Q: What is the target?

A: It is a dinitrogenase iron-molybdenum cofactor biosynthesis domain-containing protein from unclassified Candidatus Aminicenantes, or possibly one domain of it. The site is a stretch of beta strands with neighboring loops and a little helix.

Q: Here is the target sequence: MRICFPTETAEGLRATLYGHFGSAPFFTLADTDTDLVEVRDNRGRVHAHGACHPVGALDGLGVQAVVCGGMGLRALERLEEAGIEVYRSAATTVEEALREIQDKKAERLTAEGACAQHKACR

And here is the starting binder, a nanobody: QVQLVESGGGLVQPRGSLRLSCAASGFTFSRASMSWYRQAPGKEREMVSTILSTPSFKNYSDSVKGRFTISRDNAKNTVYLHMNSLKPEDTAVYYCNAFTISDDPWGQGTQVTVSS

Computed backbone of the complex, before any changes:
């Protein structure tokens, strides 16, 4: 399973989770089938349109799940339409959040949860 | 399986230069994030530099910033560390490493010795 984590840094499993999926400076991709951790720099994509397009940032990466602290409702809908599972985590690091997923303790992010974290999605 | 082979170490005078190479096999190198680490006698292994699969992003420890340059050649499955302005404090065994979930794969390392 190929899992995407929005992160503040490019430190792999030790990287701190970034609070907002769409504006994350990096995406850290953990692949539980190959054991490989890939880090993608996302800092340049924000300037291409004057706005973030987070679902497009995952195109061609084979991501099956996203784990984040929060997400806007439209981003959540786009990811679910693409068949990508979205989980909410309050963990500090990728390693901690990955453990929550592997232990089946991570909670799916719902449309109600997305609105509660982002007032604009109302 | 995953194999990493470091080379290019040796004895060098202060302010000299060396280029280290790390040949990688057993994984999709073009998708890997790669690092160089070093370990001096009696010290813990420390990160020296990181390069992402998109090689425009590179990071360096403060102790080597401005002196060392990391690069990669995906056609040759090789990561490089070009070391300039070498100091006796740079004396260590240098290792390359790929980012993994379980255990980071480690090579045998290559010895760099900067004479005083």

How should I read the results?

A: Every structure and every effect on binding is a computational prediction, with nothing measured. Numbering is sequential along each chain, without an antibody scheme. Each mutant is built from and compared with the baseline, the best binder so far.

Q: Take A to W at position 32 and F to N at position 99. In CDR1, A32 grazes target L36. In CDR3, F99 rests against target G12, V37 and V39 and shares a backbone hydrogen bond with V37. How would you describe the impact on binding?

A: Strongly negative, by prediction. No reliable pose emerges. Losing the aromatic ring at 99 or adding bulk at 32 could each be responsible.

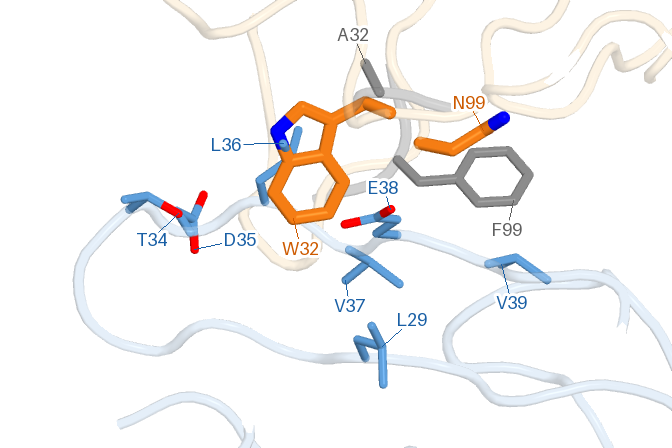
A to W at position 32 and F to N at position 99 are overlaid on the earlier pose, with old side chains gray, new ones orange and target residues, including L36, V37 and V39, blue. Dashes in these pictures mark polar contacts in a single prediction; the text goes by what most predictions agree on, which may be fewer bonds.

Q: Binder R31 sits near the like charge of target R2. Would R to E at position 31 hurt the grip?

A: Yes, predicted binding weakens greatly. The binder has no dependable placement. Removing a repulsion sounds helpful, so the contacts do not explain this.

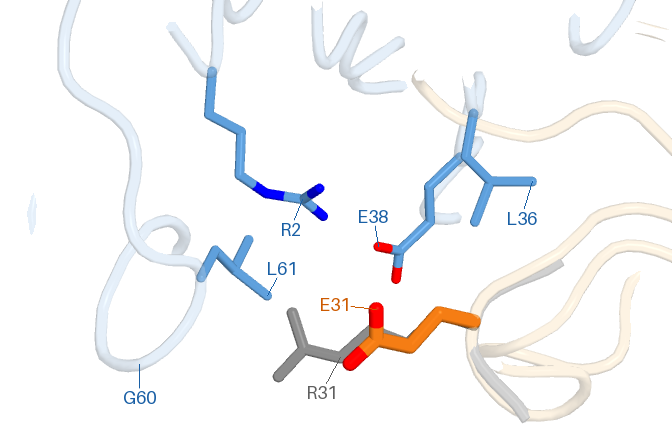
R to E at position 31 is overlaid on the earlier pose near target R2 and E38.

Q: Does F to Q at position 99, replacing the ring against target G12, V37 and V39, impair binding?

A: Yes, modelled binding is impaired. Q99 keeps the backbone bond and packing with target V37 but loses G12 and V39. A polar amide probably covers this nonpolar patch less well.

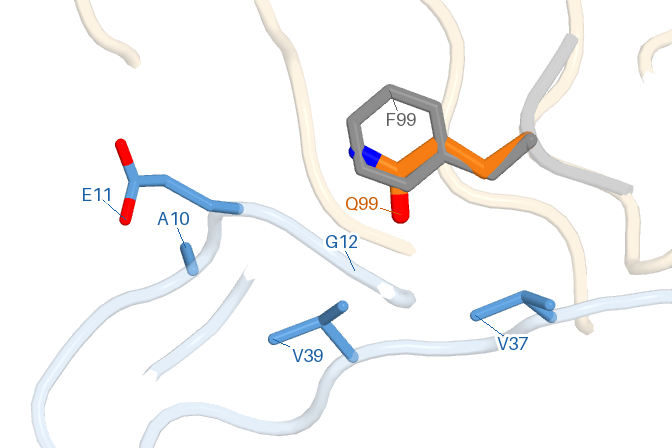
F to Q at position 99 appears with target G12, V37 and V39.

Q: K58, in CDR2, has no steady contact with the target. With K to T at position 58, does the binder become less sticky?

A: No, it is predicted to become stickier, and this is the new baseline. T58 makes no steady contact either, so the interface offers no direct explanation.

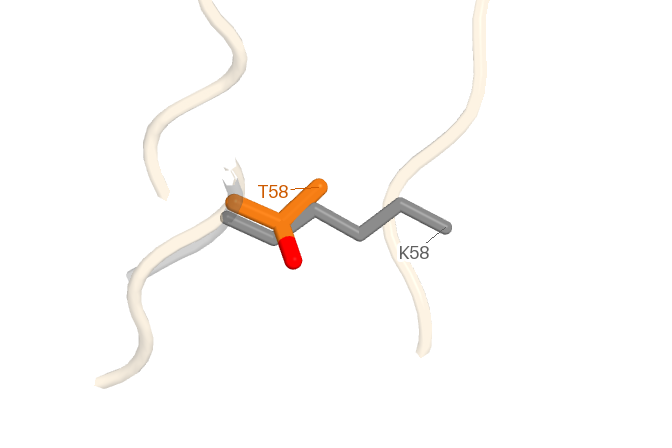
K to T at position 58 appears with no target residue close enough to draw.

Q: Binder A32 grazes target L36, and binder T54 brushes target R40 and D41. Gain, loss or no change from A to Y at position 32 with T to S at position 54?

A: A large computed loss. There is no trustworthy pose to interpret, and neither mutation can be blamed alone.

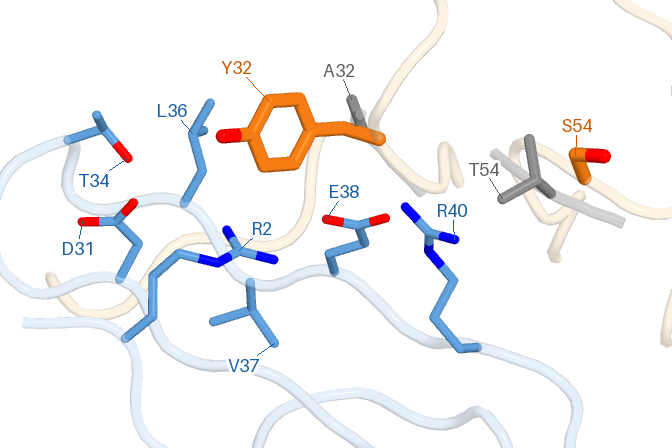
A to Y at position 32 and T to S at position 54 appear with target L36, E38 and R40.

Q: Binder F57 lies against target A10, F26 and R43. What is the impact of F to I at position 57?

A: Negative, the prediction says. I57 touches target D41 instead, and binder S33 loses its hydrogen bond to the target V39 backbone, though some packing appears elsewhere. A ring probably spans the original patch better than a short, branched chain.

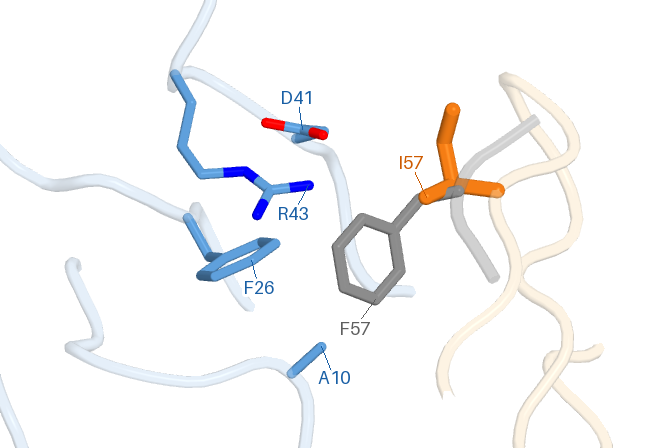
F to I at position 57 appears with target A10, F26, D41 and R43.

Q: Binder S33 bonds to the target V39 backbone, and binder L52 contacts target A10 and V39. Would S to D at position 33 with L to I at position 52 hurt the grip?

A: Yes, it is expected to weaken sharply. Both new residues keep those contacts, while binder F57 loses target R43 and binder Y37 gains target R14. That hardly explains the size of the loss, although partly burying aspartate's charge may be costly.

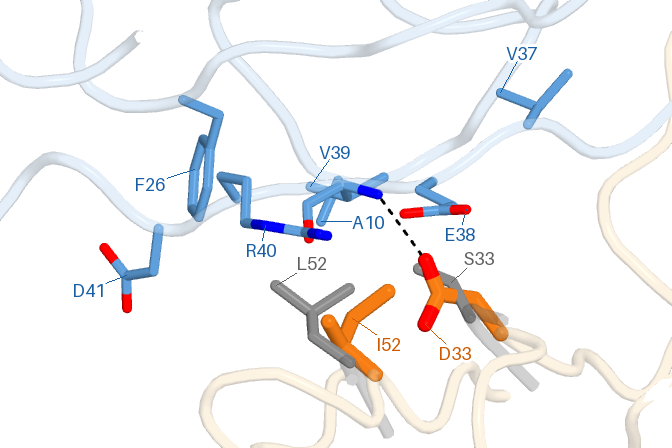
S to D at position 33 and L to I at position 52 appear with target A10, F26 and V39.

Q: Consider R to Y at position 31, L to R at position 52, F to Y at position 57 and S to N at position 102. In this baseline R31 forms a salt bridge with target E38, L52 and F57 cover the patch around target A10, and S102 hydrogen-bonds to target D35. Is binding impaired?

A: Yes, severely in the prediction, with no convincing pose. Putting a charge in leucine's nonpolar spot is one plausible cause among several.

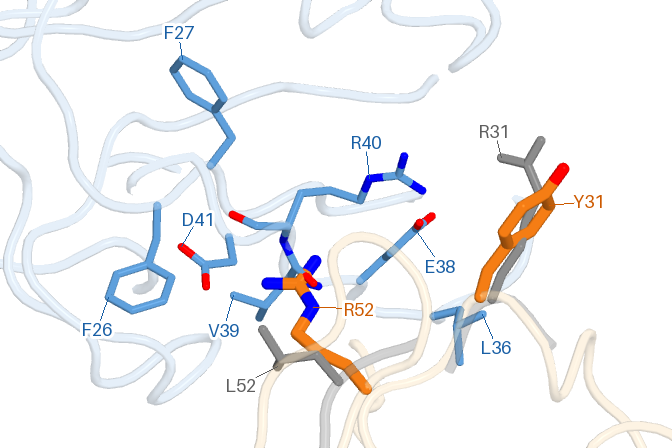
L to R at position 52 and R to Y at position 31 are overlaid on the earlier pose near target F26, E38 and V39.

Q: Binder T100 leans on target D35. With T to V at position 100, is the binder less sticky?

A: Yes, less sticky as modelled. V100 still touches target D35, and binder D104 gains a salt bridge with target R14, but binder S33 loses its hydrogen bond and binder L52 leaves target A10. Threonine's hydroxyl may suit the acidic neighbor better than a methyl.

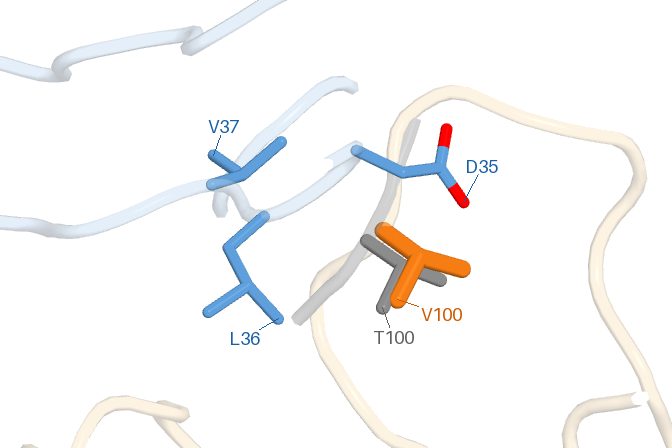
T to V at position 100 appears with target D35, L36 and V37.

Q: Gain, loss or no change from F to I at position 99, where the ring covers target G12, V37 and V39?

A: A large predicted loss. Like glutamine, isoleucine holds on to target V37 alone. Being hydrophobic is apparently insufficient without the right reach and shape.

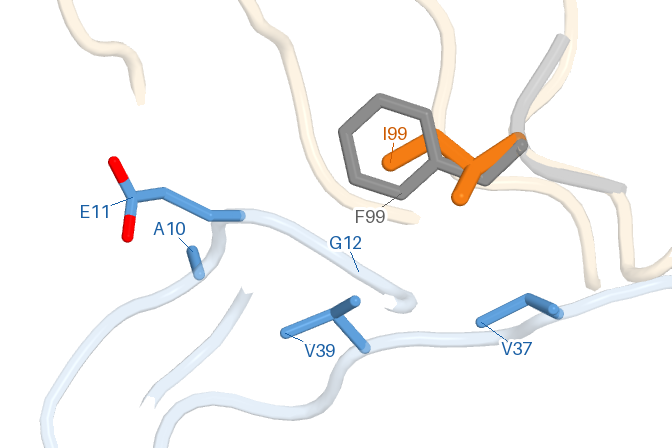
F to I at position 99 appears with target G12, V37 and V39.

Q: Binder A32 only skims target L36, while binder F57 meets target A10, F26 and R43. How would you describe A to Y at position 32 with F to Y at position 57?

A: Positive for predicted binding, and both enter the baseline. Y32 lies along target L36, V37 and E38, and Y57 keeps the old ring's partners. Binder F27 gains target L36 and binder I101 gains target L13, while the binder's S33 bond and T100 packing fade. Broader coverage of the strand may explain the gain, though neither mutation is tested alone and Y32 fares badly in the earlier pairing with S54.

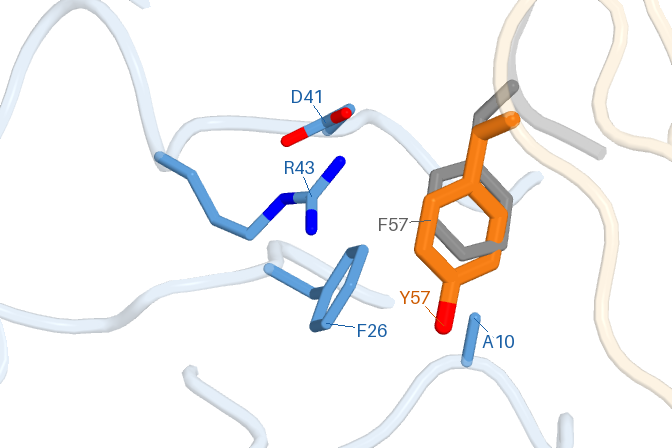
F to Y at position 57 appears with target A10, F26 and R43.

Q: Binder R31 now pairs with target E38, near target R2 and R40, and binder Y32 covers target L36 to E38. Would R to G at position 31 with Y to A at position 32 hurt the grip?

A: Yes, computed binding falls steeply. G31 hardly reaches target E38, and A32 has no steady contact. Removing both the salt bridge and the ring probably leaves CDR1 little to hold with.

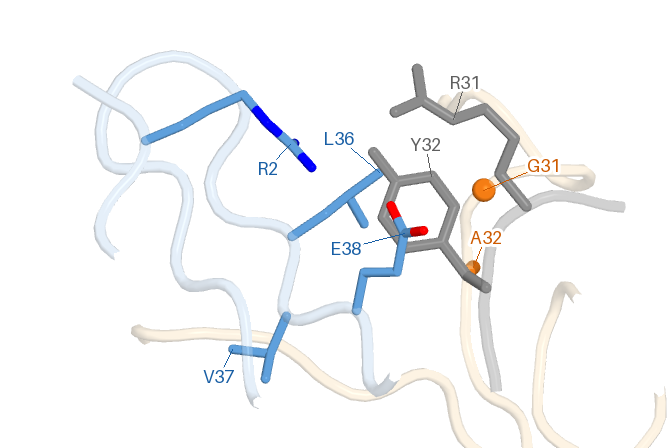
R to G at position 31 and Y to A at position 32 appear with target R2, L36, V37 and E38.

Q: Take Y to D at position 32, Y to W at position 57, T to V at position 100 and I to E at position 101. The tyrosines cover their patches around target L36 and F26, and T100 makes only glancing contacts. I101 nestles among target L13, A30, T32, D35 and L98, with a backbone bond to D35. Does this impair binding?

A: Yes, predicted binding is badly impaired, and the pose is uncertain. A charge in I101's largely nonpolar pocket is a likely contributor, but it is not isolated.

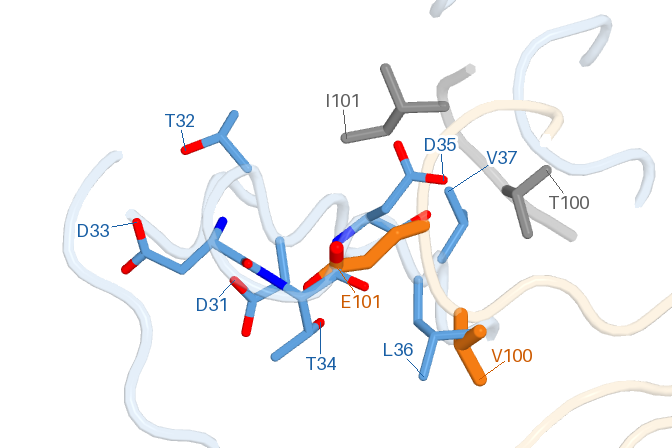
I to E at position 101 and T to V at position 100 are overlaid on the earlier pose near target T32 and D35.

Q: What about Y to A at position 32, S to G at position 53, T to K at position 58 and F to G at position 99? Y32 and F99 both press on the strand around target V37, S53 brushes target V39, and T58 has no steady partner. Is the binder less sticky?

A: Yes, far less sticky by prediction. A32 only grazes the strand, G53 and K58 have no steady contacts, and G99 retains just the backbone bond to target V37. Losing both rings probably costs more than backbone pairing can make up.

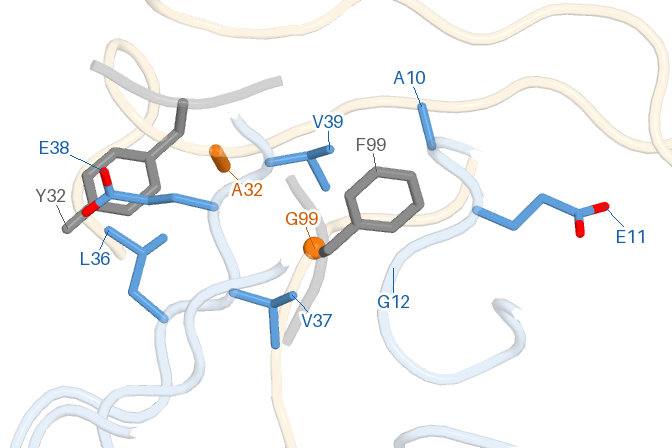
F to G at position 99 and Y to A at position 32 appear with target G12, L36, V37 and V39.

Q: Binder Y57 meets target A10, F26 and R43, while binder T100, I101 and S102 run past target D35, with I101 in its pocket. Gain, loss or no change from Y to F at position 57, T to N at position 100, I to W at position 101 and S to Y at position 102?

A: A large modelled loss, with no credible pose. Tryptophan may overfill the pocket, and tyrosine may disrupt serine's bonds to target D35, but these effects cannot be separated.

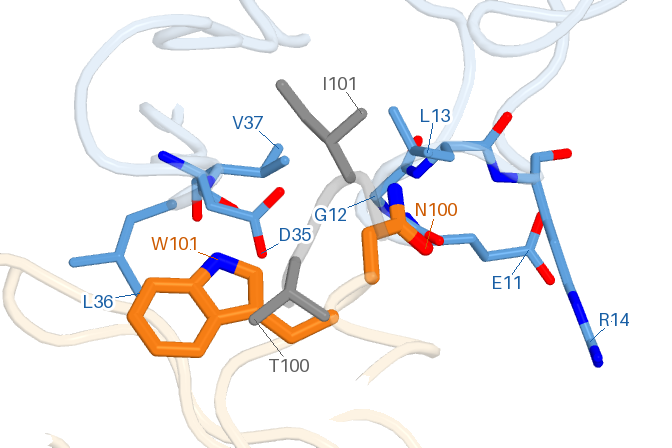
I to W at position 101 and T to N at position 100 are overlaid on the earlier pose near target L13, D35 and V37.

Q: Consider R to E at position 31, T to S at position 54, P to S at position 55 and S to D at position 56. R31 bridges to target E38 near target R2 and R40, and the other three have no steady contacts. How would you describe the impact?

A: Positive in the prediction, and all four join the baseline. S54 hydrogen-bonds to the backbone of target V39 and D41 and rests against target R40, while S55 bonds to target D41. E31 just brushes target E38, and D56 has no steady partner. Replacing proline may let CDR2 settle onto the strand. E31 and S54 both occur in earlier losing mutants, so their context seems to matter.

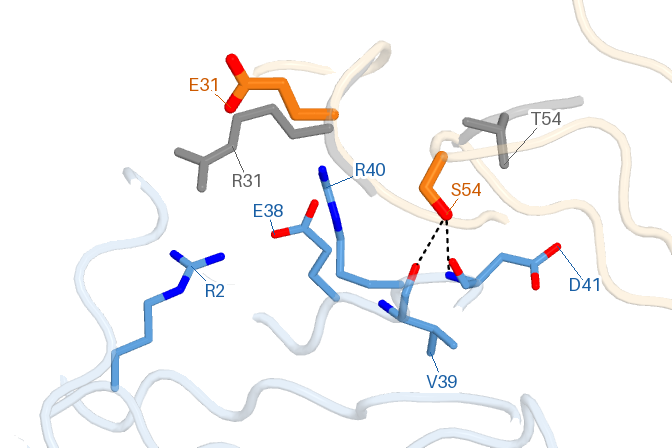
R to E at position 31 and T to S at position 54 appear with target R2, E38, V39, R40 and D41.

Q: Binder E31 skims target E38, and binder F99 covers target E11, G12, V37 and V39. Would E to R at position 31 with F to M at position 99 hurt the grip?

A: Yes, it is expected to weaken. R31 regains both its salt bridge with target E38 and its closeness to target R2. M99 keeps the ring's contacts, but binder I101 loses target L13. Either charge repulsion or methionine's flexibility could contribute.

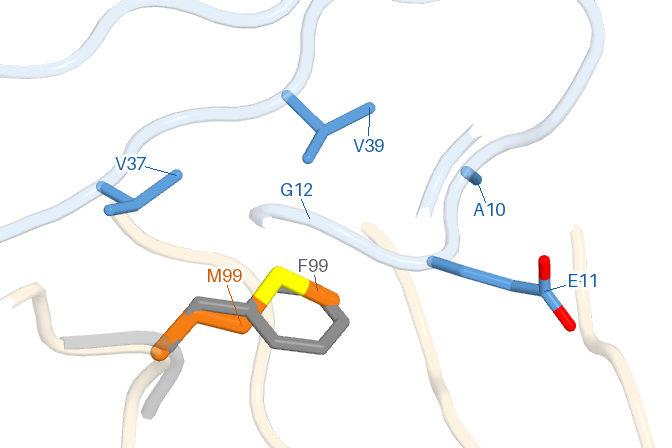
F to M at position 99 appears with target E11, G12, V37 and V39.

Q: Binder S55 bonds to target D41, and binder F99 covers that same patch. Does S to K at position 55 with F to I at position 99 impair binding?

A: Yes, computed binding is greatly impaired, and no clear pose forms. Isoleucine at 99 already fares badly alone, and lysine may also disturb the bond to target D41.

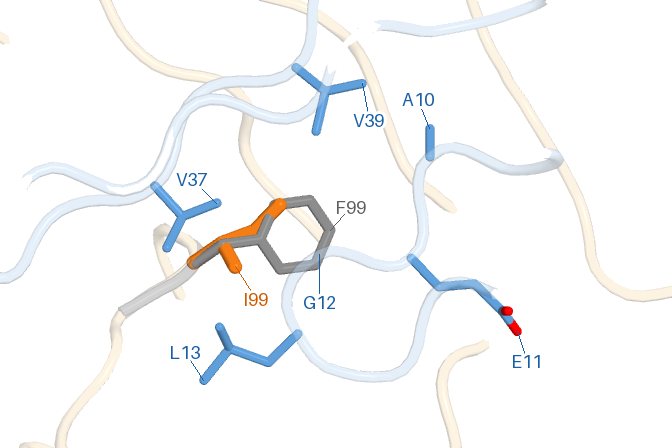
F to I at position 99 appears with target G12, L13, V37 and V39.

Q: Binder D104 lightly touches target D35. With D to G at position 104, is the binder less sticky?

A: No, it is predicted to be about equally sticky, so the baseline stays. G104 still grazes target D35, and binder L52 regains target A10. The aspartate side chain seems to contribute little.

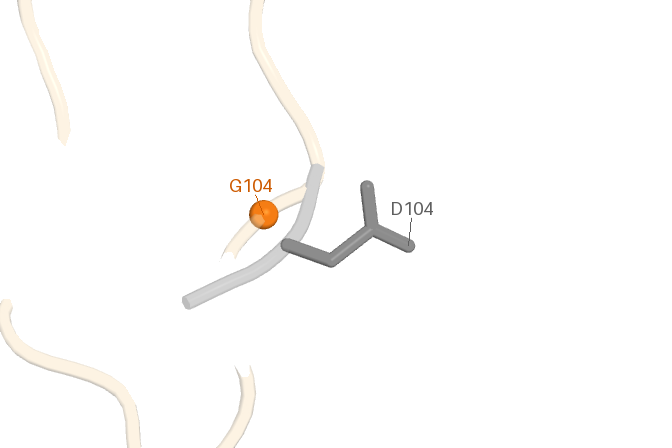
D to G at position 104 appears with no target residue close enough to draw.

Q: Which design is best overall?

A: The one carrying E31, Y32, S54, S55, D56, Y57 and T58. Its predicted binding is far better than the starting binder's, and its interface is modelled with confidence.

Its sequence is: QVQLVESGGGLVQPRGSLRLSCAASGFTFSEYSMSWYRQAPGKEREMVSTILSSSDYTNYSDSVKGRFTISRDNAKNTVYLHMNSLKPEDTAVYYCNAFTISDDPWGQGTQVTVSS

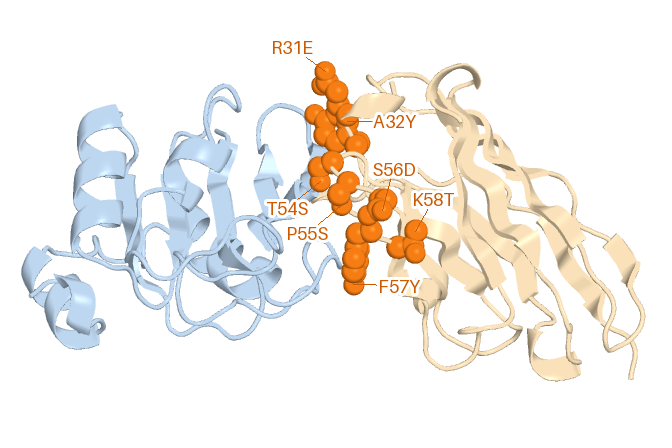
The whole final complex shows the target in pale blue and the binder in pale orange, with side chains that differ from the start as orange spheres.

Q: What does this target want from a binder?

A: The predictions favor a binder that follows the target strand from D35 to D41. In CDR3, F99 and I101 pair their backbones with target V37 and D35. Position 99 does best with phenylalanine's ring, I101 fills a mostly nonpolar pocket, and small S102 bonds to target D35. Threonine is favored over valine at 100, and over lysine at 58.

In the other loops, the favored arrangement has Y32 and F27 against target L36, L52 and an aromatic residue at 57 against target F26, and small hydrogen-bonding serines at 54 and 55 beside target D41. Much of that evidence comes from combined mutations.

The predictions argue against polar, tiny or beta-branched residues at 99 and against isoleucine at 57. More tentatively, they disfavor charge at 33, 52 or 101 and extra bulk at 101 or 102. The preferred charge at 31 appears to depend on the rest of the binder.